# Minibinder variants against Paenibacillus FliT

Target, the flagellar protein FliT from Paenibacillus: MDNPIVTLKCATDKIMKGLNELSYEELEQFIEDREKLINMLPDFFETHSITLEDKNDLEYILNYDIALQDRMNHLKAEAAIWLAQRSVAKSQRNAYDSKYSSDSVLMDKRE

Starting design, an 81-residue minibinder: PDEEAQQLILQLIINYLRAIEAFFGDPDADELDDVLELMDDPAEAARIFGRFAYFRSNGLEGSPDFREFRRELRRIKRRRQ

Co-folded model of the target and the binder:
Amino acid sequence: MDNPIVTLKCATDKIMKGLNELSYEELEQFIEDREKLINMLPDFFETHSITLEDKNDLEYILNYDIALQDRMNHLKAEAAIWLAQRSVAKSQRNAYDSKYSSDSVLMDKRE
Amino acid sequence: PDEEAQQLILQLIINYLRAIEAFFGDPDADELDDVLELMDDPAEAARIFGRFAYFRSNGLEGSPDFREFRRELRRIKRRRQ
């Protein structure tokens, strides 16, 4: 990775262009990719001089955090509604099979 | 000169942790955020984040090493409060 700050900025630009059309899985993948890049920043900082342009790029990335968080919350709310609707339908069918739920997927506590 | 860059990186880490707590409902991310906000040394905070990111990326939240990491976080929090 030559400059993870530049890569983060490019990734942020790309995600923001289609933010409202992102699927849950696409946003999940972006969050995982972003984590990897953020994890590289400390080592990059220790081995490279951080330019003013790099600082401006970091501030740029930080300015979009609110919009990104809003999209995450929206997708989380949709997933929770879907899971609740699925649980109701599953409960109606589970009169025939009490073992239907996947403990790992549904967290078994039925939040 | 680089103190400003370190603070920007730390803020990005904190914002990331808040996002994954909101999106995934991860209480370990919330605990780490609390610890990192108490730390004065951004380089140390970043190293702790790197360990958290490793465990999370590899699905190791149930491992003995992760439990020890969590104990370390709680110890740091108590010393800084």

The site is a largely helical surface of FliT, where nonpolar residues such as I31, I38, F45, L62 and M72 lie among charged ones such as R34, E35, K55 and D65. The binder meets it with helices 1 and 3. All structures and effects on binding described here are predicted by computation, not measured in a laboratory. Each mutant is made from the running best, initially the starting design, and is compared with it.

1. L12Y changes a helix 1 leucine that rests against target I38, I61 and L62. Computed binding goes down sharply, and the leucine stays. The mutant cannot be placed reliably on the target, so its contacts are unknown. Tyrosine is probably too bulky for this nonpolar recess, and burying its hydroxyl may add to the cost.

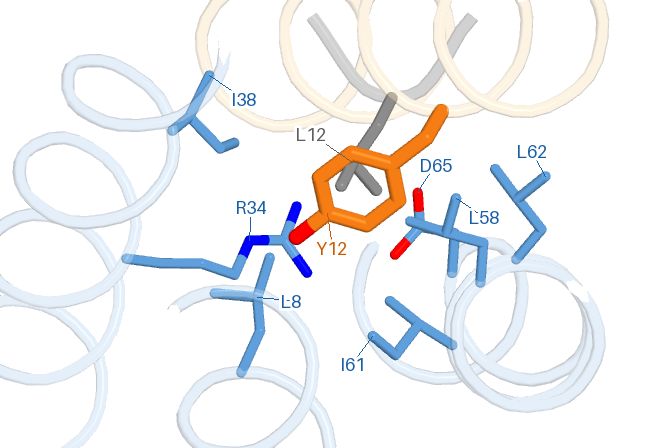
L12Y near target I38, I61 and L62, with the old side chain gray, the new one orange and target residues blue. Here and below, any dashes link polar atoms that lie close in one sampled model; some don't hold up in repeat predictions, and the text doesn't count them.

2. Y16Q replaces a helix 1 tyrosine that touches target I31, E35 and I38 and hydrogen bonds to E35. The change is predicted to be strongly beneficial, and this mutant becomes the running best. Glutamine still lies against E35 and I38, while hydrogen bonding to target R34 and the backbone of I31. Binder R56 also gains a salt bridge with target E32. An amide can both donate and accept hydrogen bonds, which likely suits this partly polar spot better than a large ring does.

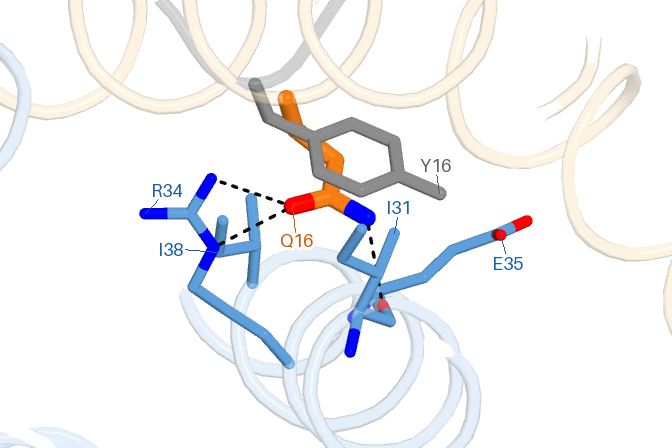
Y16Q with target I31, R34, E35 and I38.

3. I9A shortens a helix 1 isoleucine in contact with target L41 and F45. This is computed to be highly unfavorable, so I9 is retained. No dependable bound arrangement emerges. The methyl group of alanine presumably cannot cover the hydrophobic patch that isoleucine reaches.

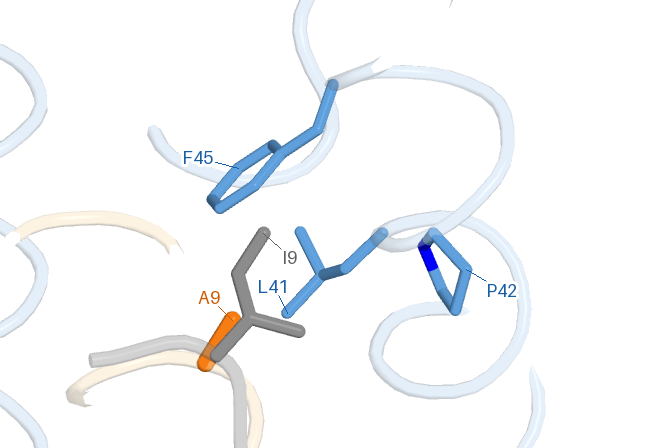
I9A beside target L41, P42 and F45.

4. R56P puts proline in helix 3, in place of an arginine that forms salt bridges with target E32 and E35. It is expected to reduce affinity greatly and is not kept. Proline makes no lasting contact with the target, the binder shifts, and binder A46 and F49 lose their hold on target P42, I38 and N39. Besides removing the charge, proline lacks a backbone NH and may distort the helix; this mutant cannot separate the two effects.

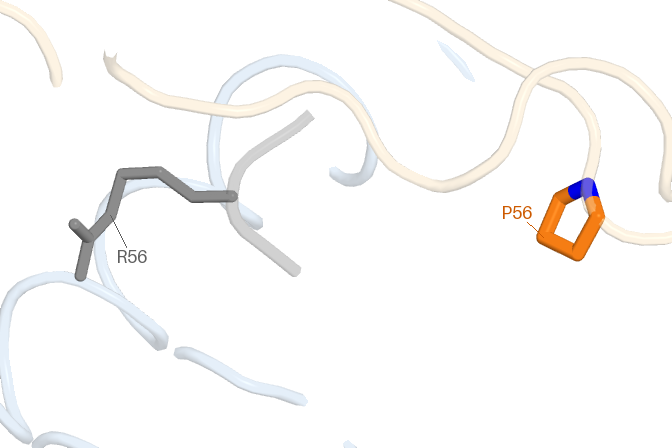
R56P, with the earlier binder superimposed on the new pose.

5. L8I swaps in an isomer of the binder's helix 1 leucine that sits among target K55, L58, E59 and L62. The change is predicted to be severely deleterious, and the running best stands. The modelled complex is too uncertain for contacts to be read. Isoleucine branches closer to the backbone, so the result suggests that shape matters here as well as hydrophobicity.

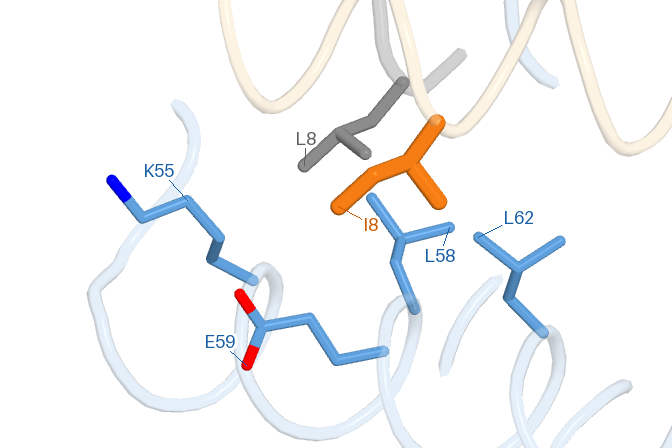
Binder change L8I among target K55, L58, E59 and L62.

6. E4Q removes the charge from a helix 1 glutamate that forms a salt bridge with target K55 but also lies near the like-charged target E59. Computed binding goes down a long way, and E4 remains. Glutamine touches K55 and hydrogen bonds to E59, but the binder moves: its I13 meets target I38, while its A46 and F49 lose their packing. The attraction to K55 seems to outweigh any repulsion from E59.

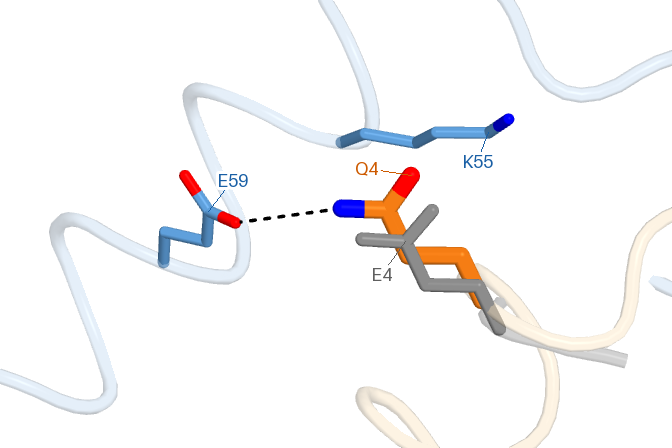
E4Q with target K55 and E59.

7. Q16N takes one methylene out of the helix 1 glutamine that hydrogen bonds to target R34 and the I31 backbone. The mutant is computed to be very unfavorable and is set aside. It has no trustworthy placement on the target. Asparagine offers the same amide, but probably cannot extend it far enough to reach those partners.

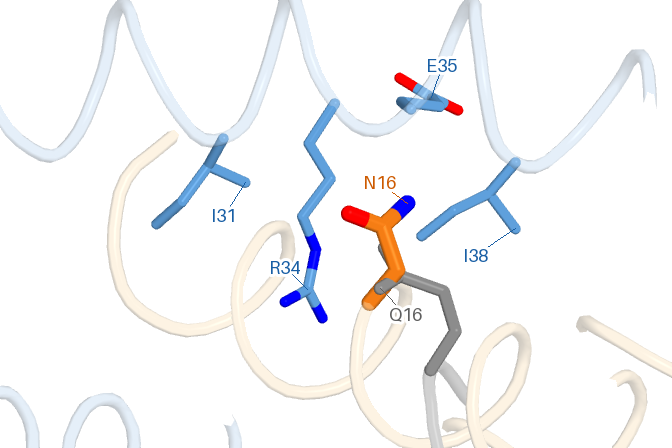
Q16N near target I31, R34, E35 and I38.

8. Q16F puts an aromatic ring in place of the same glutamine, which rests on target E35 and I38 as well as making its hydrogen bonds. A large reduction in affinity is expected, so Q16 stays. Phenylalanine touches target I31, E35 and I38 without hydrogen bonding, and binder F24 and R56 both lose contact with target E32. Taken with tyrosine and asparagine, this suggests that the position needs a slender polar side chain of glutamine's length.

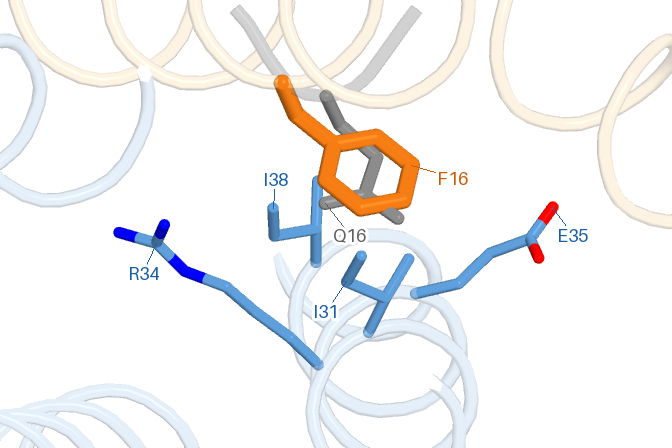
Q16F beside target I31, R34, E35 and I38.

9. F49Y adds a hydroxyl to a helix 3 phenylalanine lying against target I38 and N39. It is predicted to be strongly deleterious and is not carried forward. Tyrosine touches target I38 and P42 and hydrogen bonds to N39, but binder F23, A53 and R56 lose contact with target I31, E35 and E32, respectively. Accommodating the hydroxyl may disturb the wider interface by more than the new bond repays.

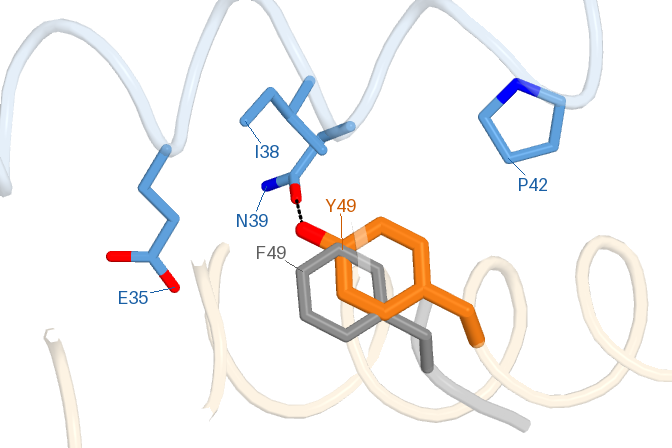
F49Y with target I38, N39 and P42.

10. A5W greatly enlarges a helix 1 alanine that touches target F45 and I50. The change is predicted to be neutral, and the running best keeps alanine. Tryptophan meets the same residues. Elsewhere, binder F23 gains a backbone hydrogen bond with target Y24, and binder L8 loses contact with target K55. There appears to be room at this end of the interface, but little reward for filling it.

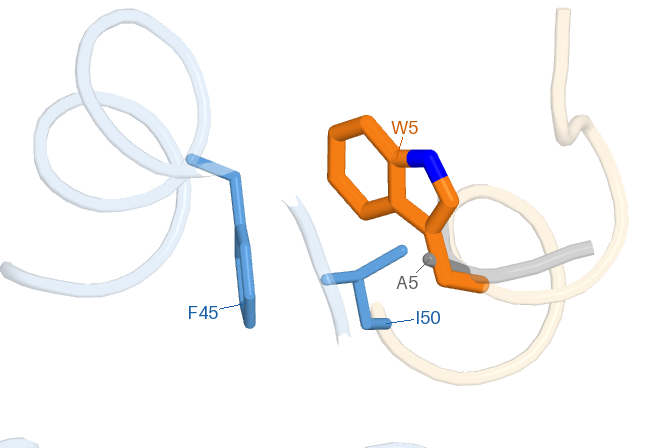
A5W next to target F45 and I50.

11. F23I replaces the helix 1 phenylalanine surrounded by target Y24, L27, E28, I31 and M72. Computed binding goes down steeply, so F23 is retained. Isoleucine keeps most of these neighbors and makes a backbone hydrogen bond with Y24, but no longer reaches L27. A shorter, beta-branched side chain probably fills this broad pocket less well.

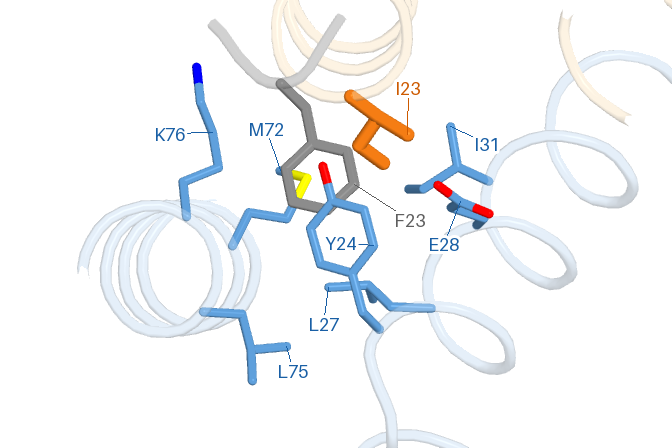
F23I among target Y24, L27, E28, I31 and M72.

12. E4Y puts tyrosine in place of the helix 1 glutamate paired with target K55. This is computed to be highly unfavorable, leaving the running best as it is. Tyrosine leans on target E59 and hydrogen bonds to it, but the K55 salt bridge is gone, and binder A46, F49 and A53 all lose some packing. As with E4Q, removing the charge seems to loosen even the distant helix 3 contacts.

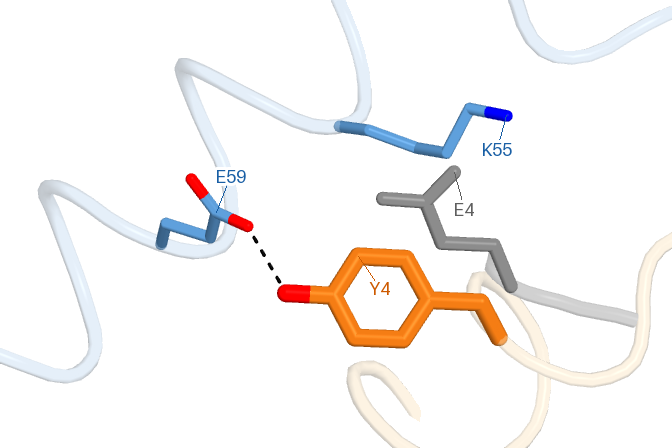
E4Y near target K55 and E59.

13. A46I enlarges a helix 3 alanine that touches target P42. The change is expected to enhance affinity, and it joins Y16Q in the running best. Isoleucine stays on P42, which binder F49 now also reaches. Binder I20 meets target I31 and binder R56 trades its salt bridge with target E32 for a hydrogen bond to target N39, while binder A5 and A53 lose some packing. Fuller nonpolar cover of the proline ring is a plausible source of the gain.

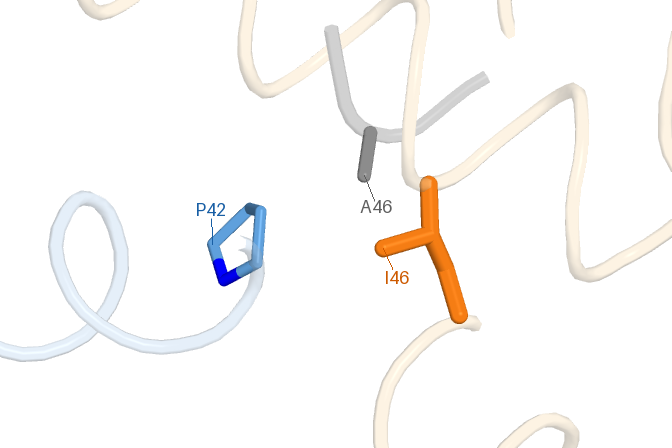
A46I beside target P42.

14. F49R brings a charge to the helix 3 position where phenylalanine now contacts target I38, N39 and P42. It is predicted to be severely deleterious and is dropped. Arginine finds no stable partner, the binder shifts, and binder I46 and A53 come away from P42 and N39. Some new helix 1 contacts form but evidently do not compensate. Together with F49Y, this points to a preference for a wholly nonpolar ring.

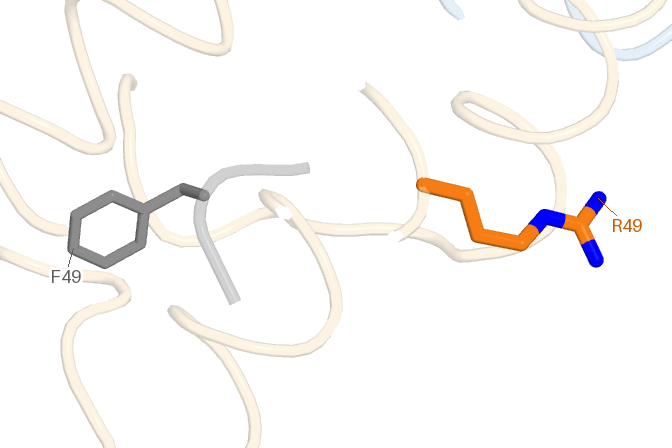
F49R, with the earlier binder overlaid on the new pose.

15. G50M adds a side chain to a helix 3 glycine that only grazes target P42. Computed binding is essentially unchanged, so glycine stays. Methionine settles against P42, while contacts elsewhere are exchanged: binder I20 and R56 pack against target E35, for example, but binder A53 and R56 let go of target N39. The gains and losses may simply cancel.

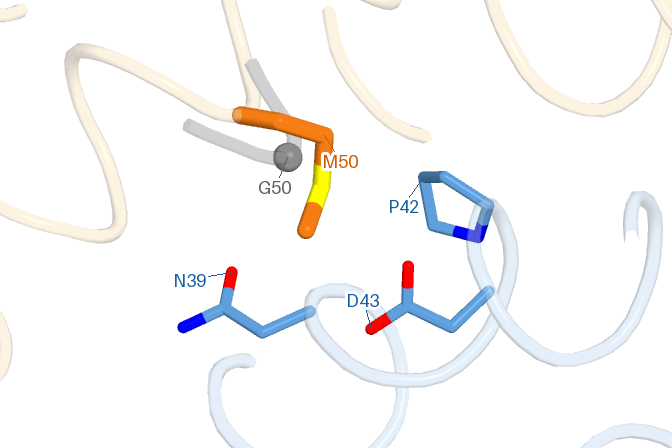
G50M with target N39, P42 and D43.

16. A53R replaces a helix 3 alanine that rests on target N39. The mutant is computed to be unfavorable and is not kept. Arginine still touches N39, hydrogen bonds to its backbone and forms a salt bridge with target D43. However, binder F49 and R56 lose contact with N39, and R56 loses its salt bridge with target E35. The long side chain seems to gain its interactions at the expense of more useful ones made by its neighbors.

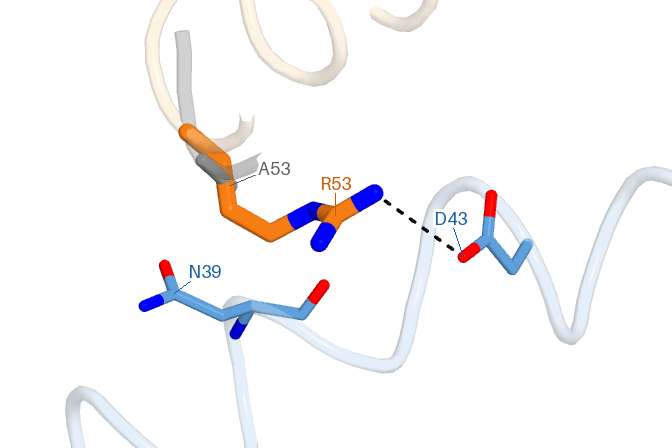
A53R near target N39 and D43.

17. F23R substitutes arginine for the helix 1 ring that contacts target Y24, L27, E28, I31 and M72. The predicted effect is neutral, and F23 remains in the running best. Arginine keeps the M72 contact and hydrogen bonds to target Q69 and N73, while binder R56 loses its bond to target N39. Unlike isoleucine, arginine may be long enough to offset lost packing by reaching new polar partners.

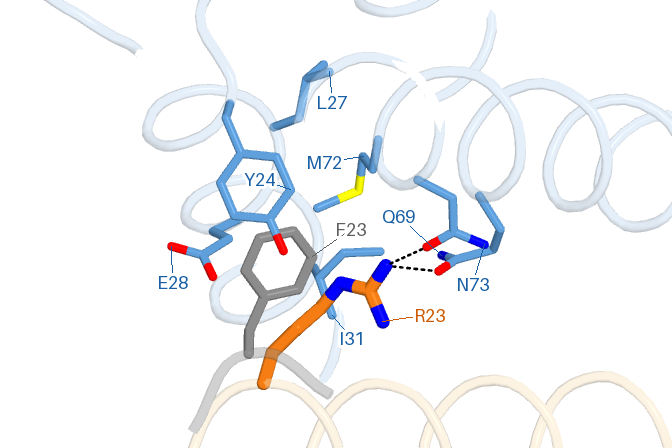
F23R among target Y24, L27, Q69, M72 and N73.

18. D30G removes the side chain of a helix 2 aspartate that has no persistent contact with the target. Computed binding goes up, and this mutant becomes the running best. Glycine does not engage the target either. Binder Q16 gains packing against target R34, binder I20 moves from target I31 to E35, and binder R56 loses its bond to target N39. These small rearrangements do not clearly explain the gain, which is probably indirect.

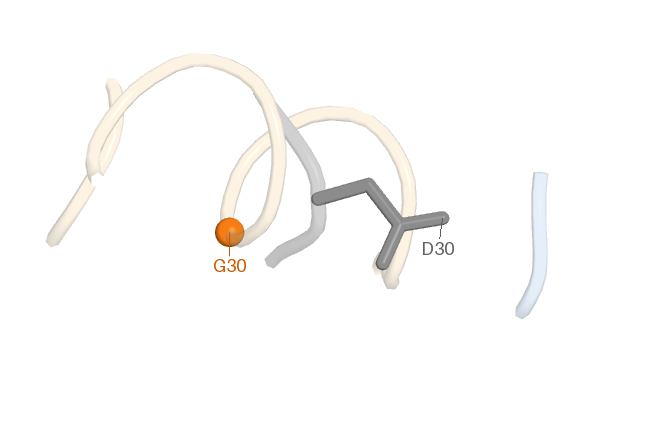
D30G, with the earlier binder superimposed on the new pose.

The best design overall is Y16Q/A46I/D30G, which has a confidently modelled interface and is predicted to bind far better than the start. Its sequence is: PDEEAQQLILQLIINQLRAIEAFFGDPDAGELDDVLELMDDPAEAIRIFGRFAYFRSNGLEGSPDFREFRRELRRIKRRRQ

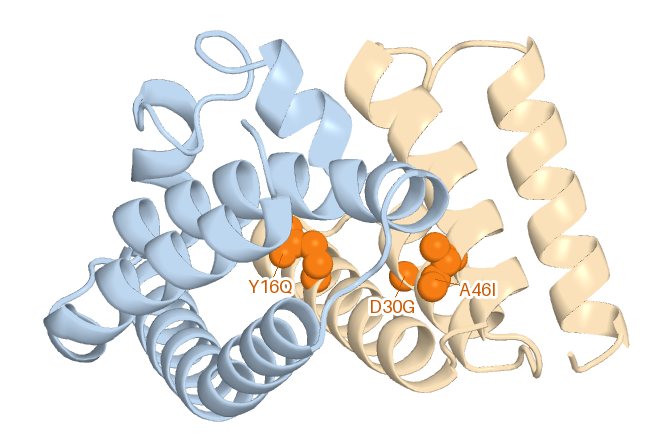
The whole final complex, with the target pale blue, the binder pale orange and the side chains that differ from the start as orange spheres.

Against this face of FliT, the predictions favor a binder whose helix 1 carries closely fitted aliphatic side chains: leucine at 8 and 12 and isoleucine at 9, facing target I38, L41, F45, L58 and L62. They also favor glutamate at binder position 4, paired with target K55, and glutamine at 16, reaching target R34 and the I31 backbone. Binder position 23 takes either phenylalanine for packing or arginine for nearby hydrogen bonds.

On binder helix 3, the preferred set is isoleucine at 46 and phenylalanine at 49 around target P42, a small residue at 53, and arginine at 56 opposite target E35. Away from the interface, glycine is favored over aspartate at binder position 30, for reasons that remain unclear. Extra bulk at binder positions 5 and 50 is tolerated without predicted benefit.

The predictions argue against removing the binder's charge at 4, beta-branching at 8 or 23, truncation at 9, a bulky ring at 12, a ring or shorter amide at 16, polar groups at 49, arginine at 53 and proline at 56. A new hydrogen bond or salt bridge is best judged by what the rest of the modelled interface gives up to make it.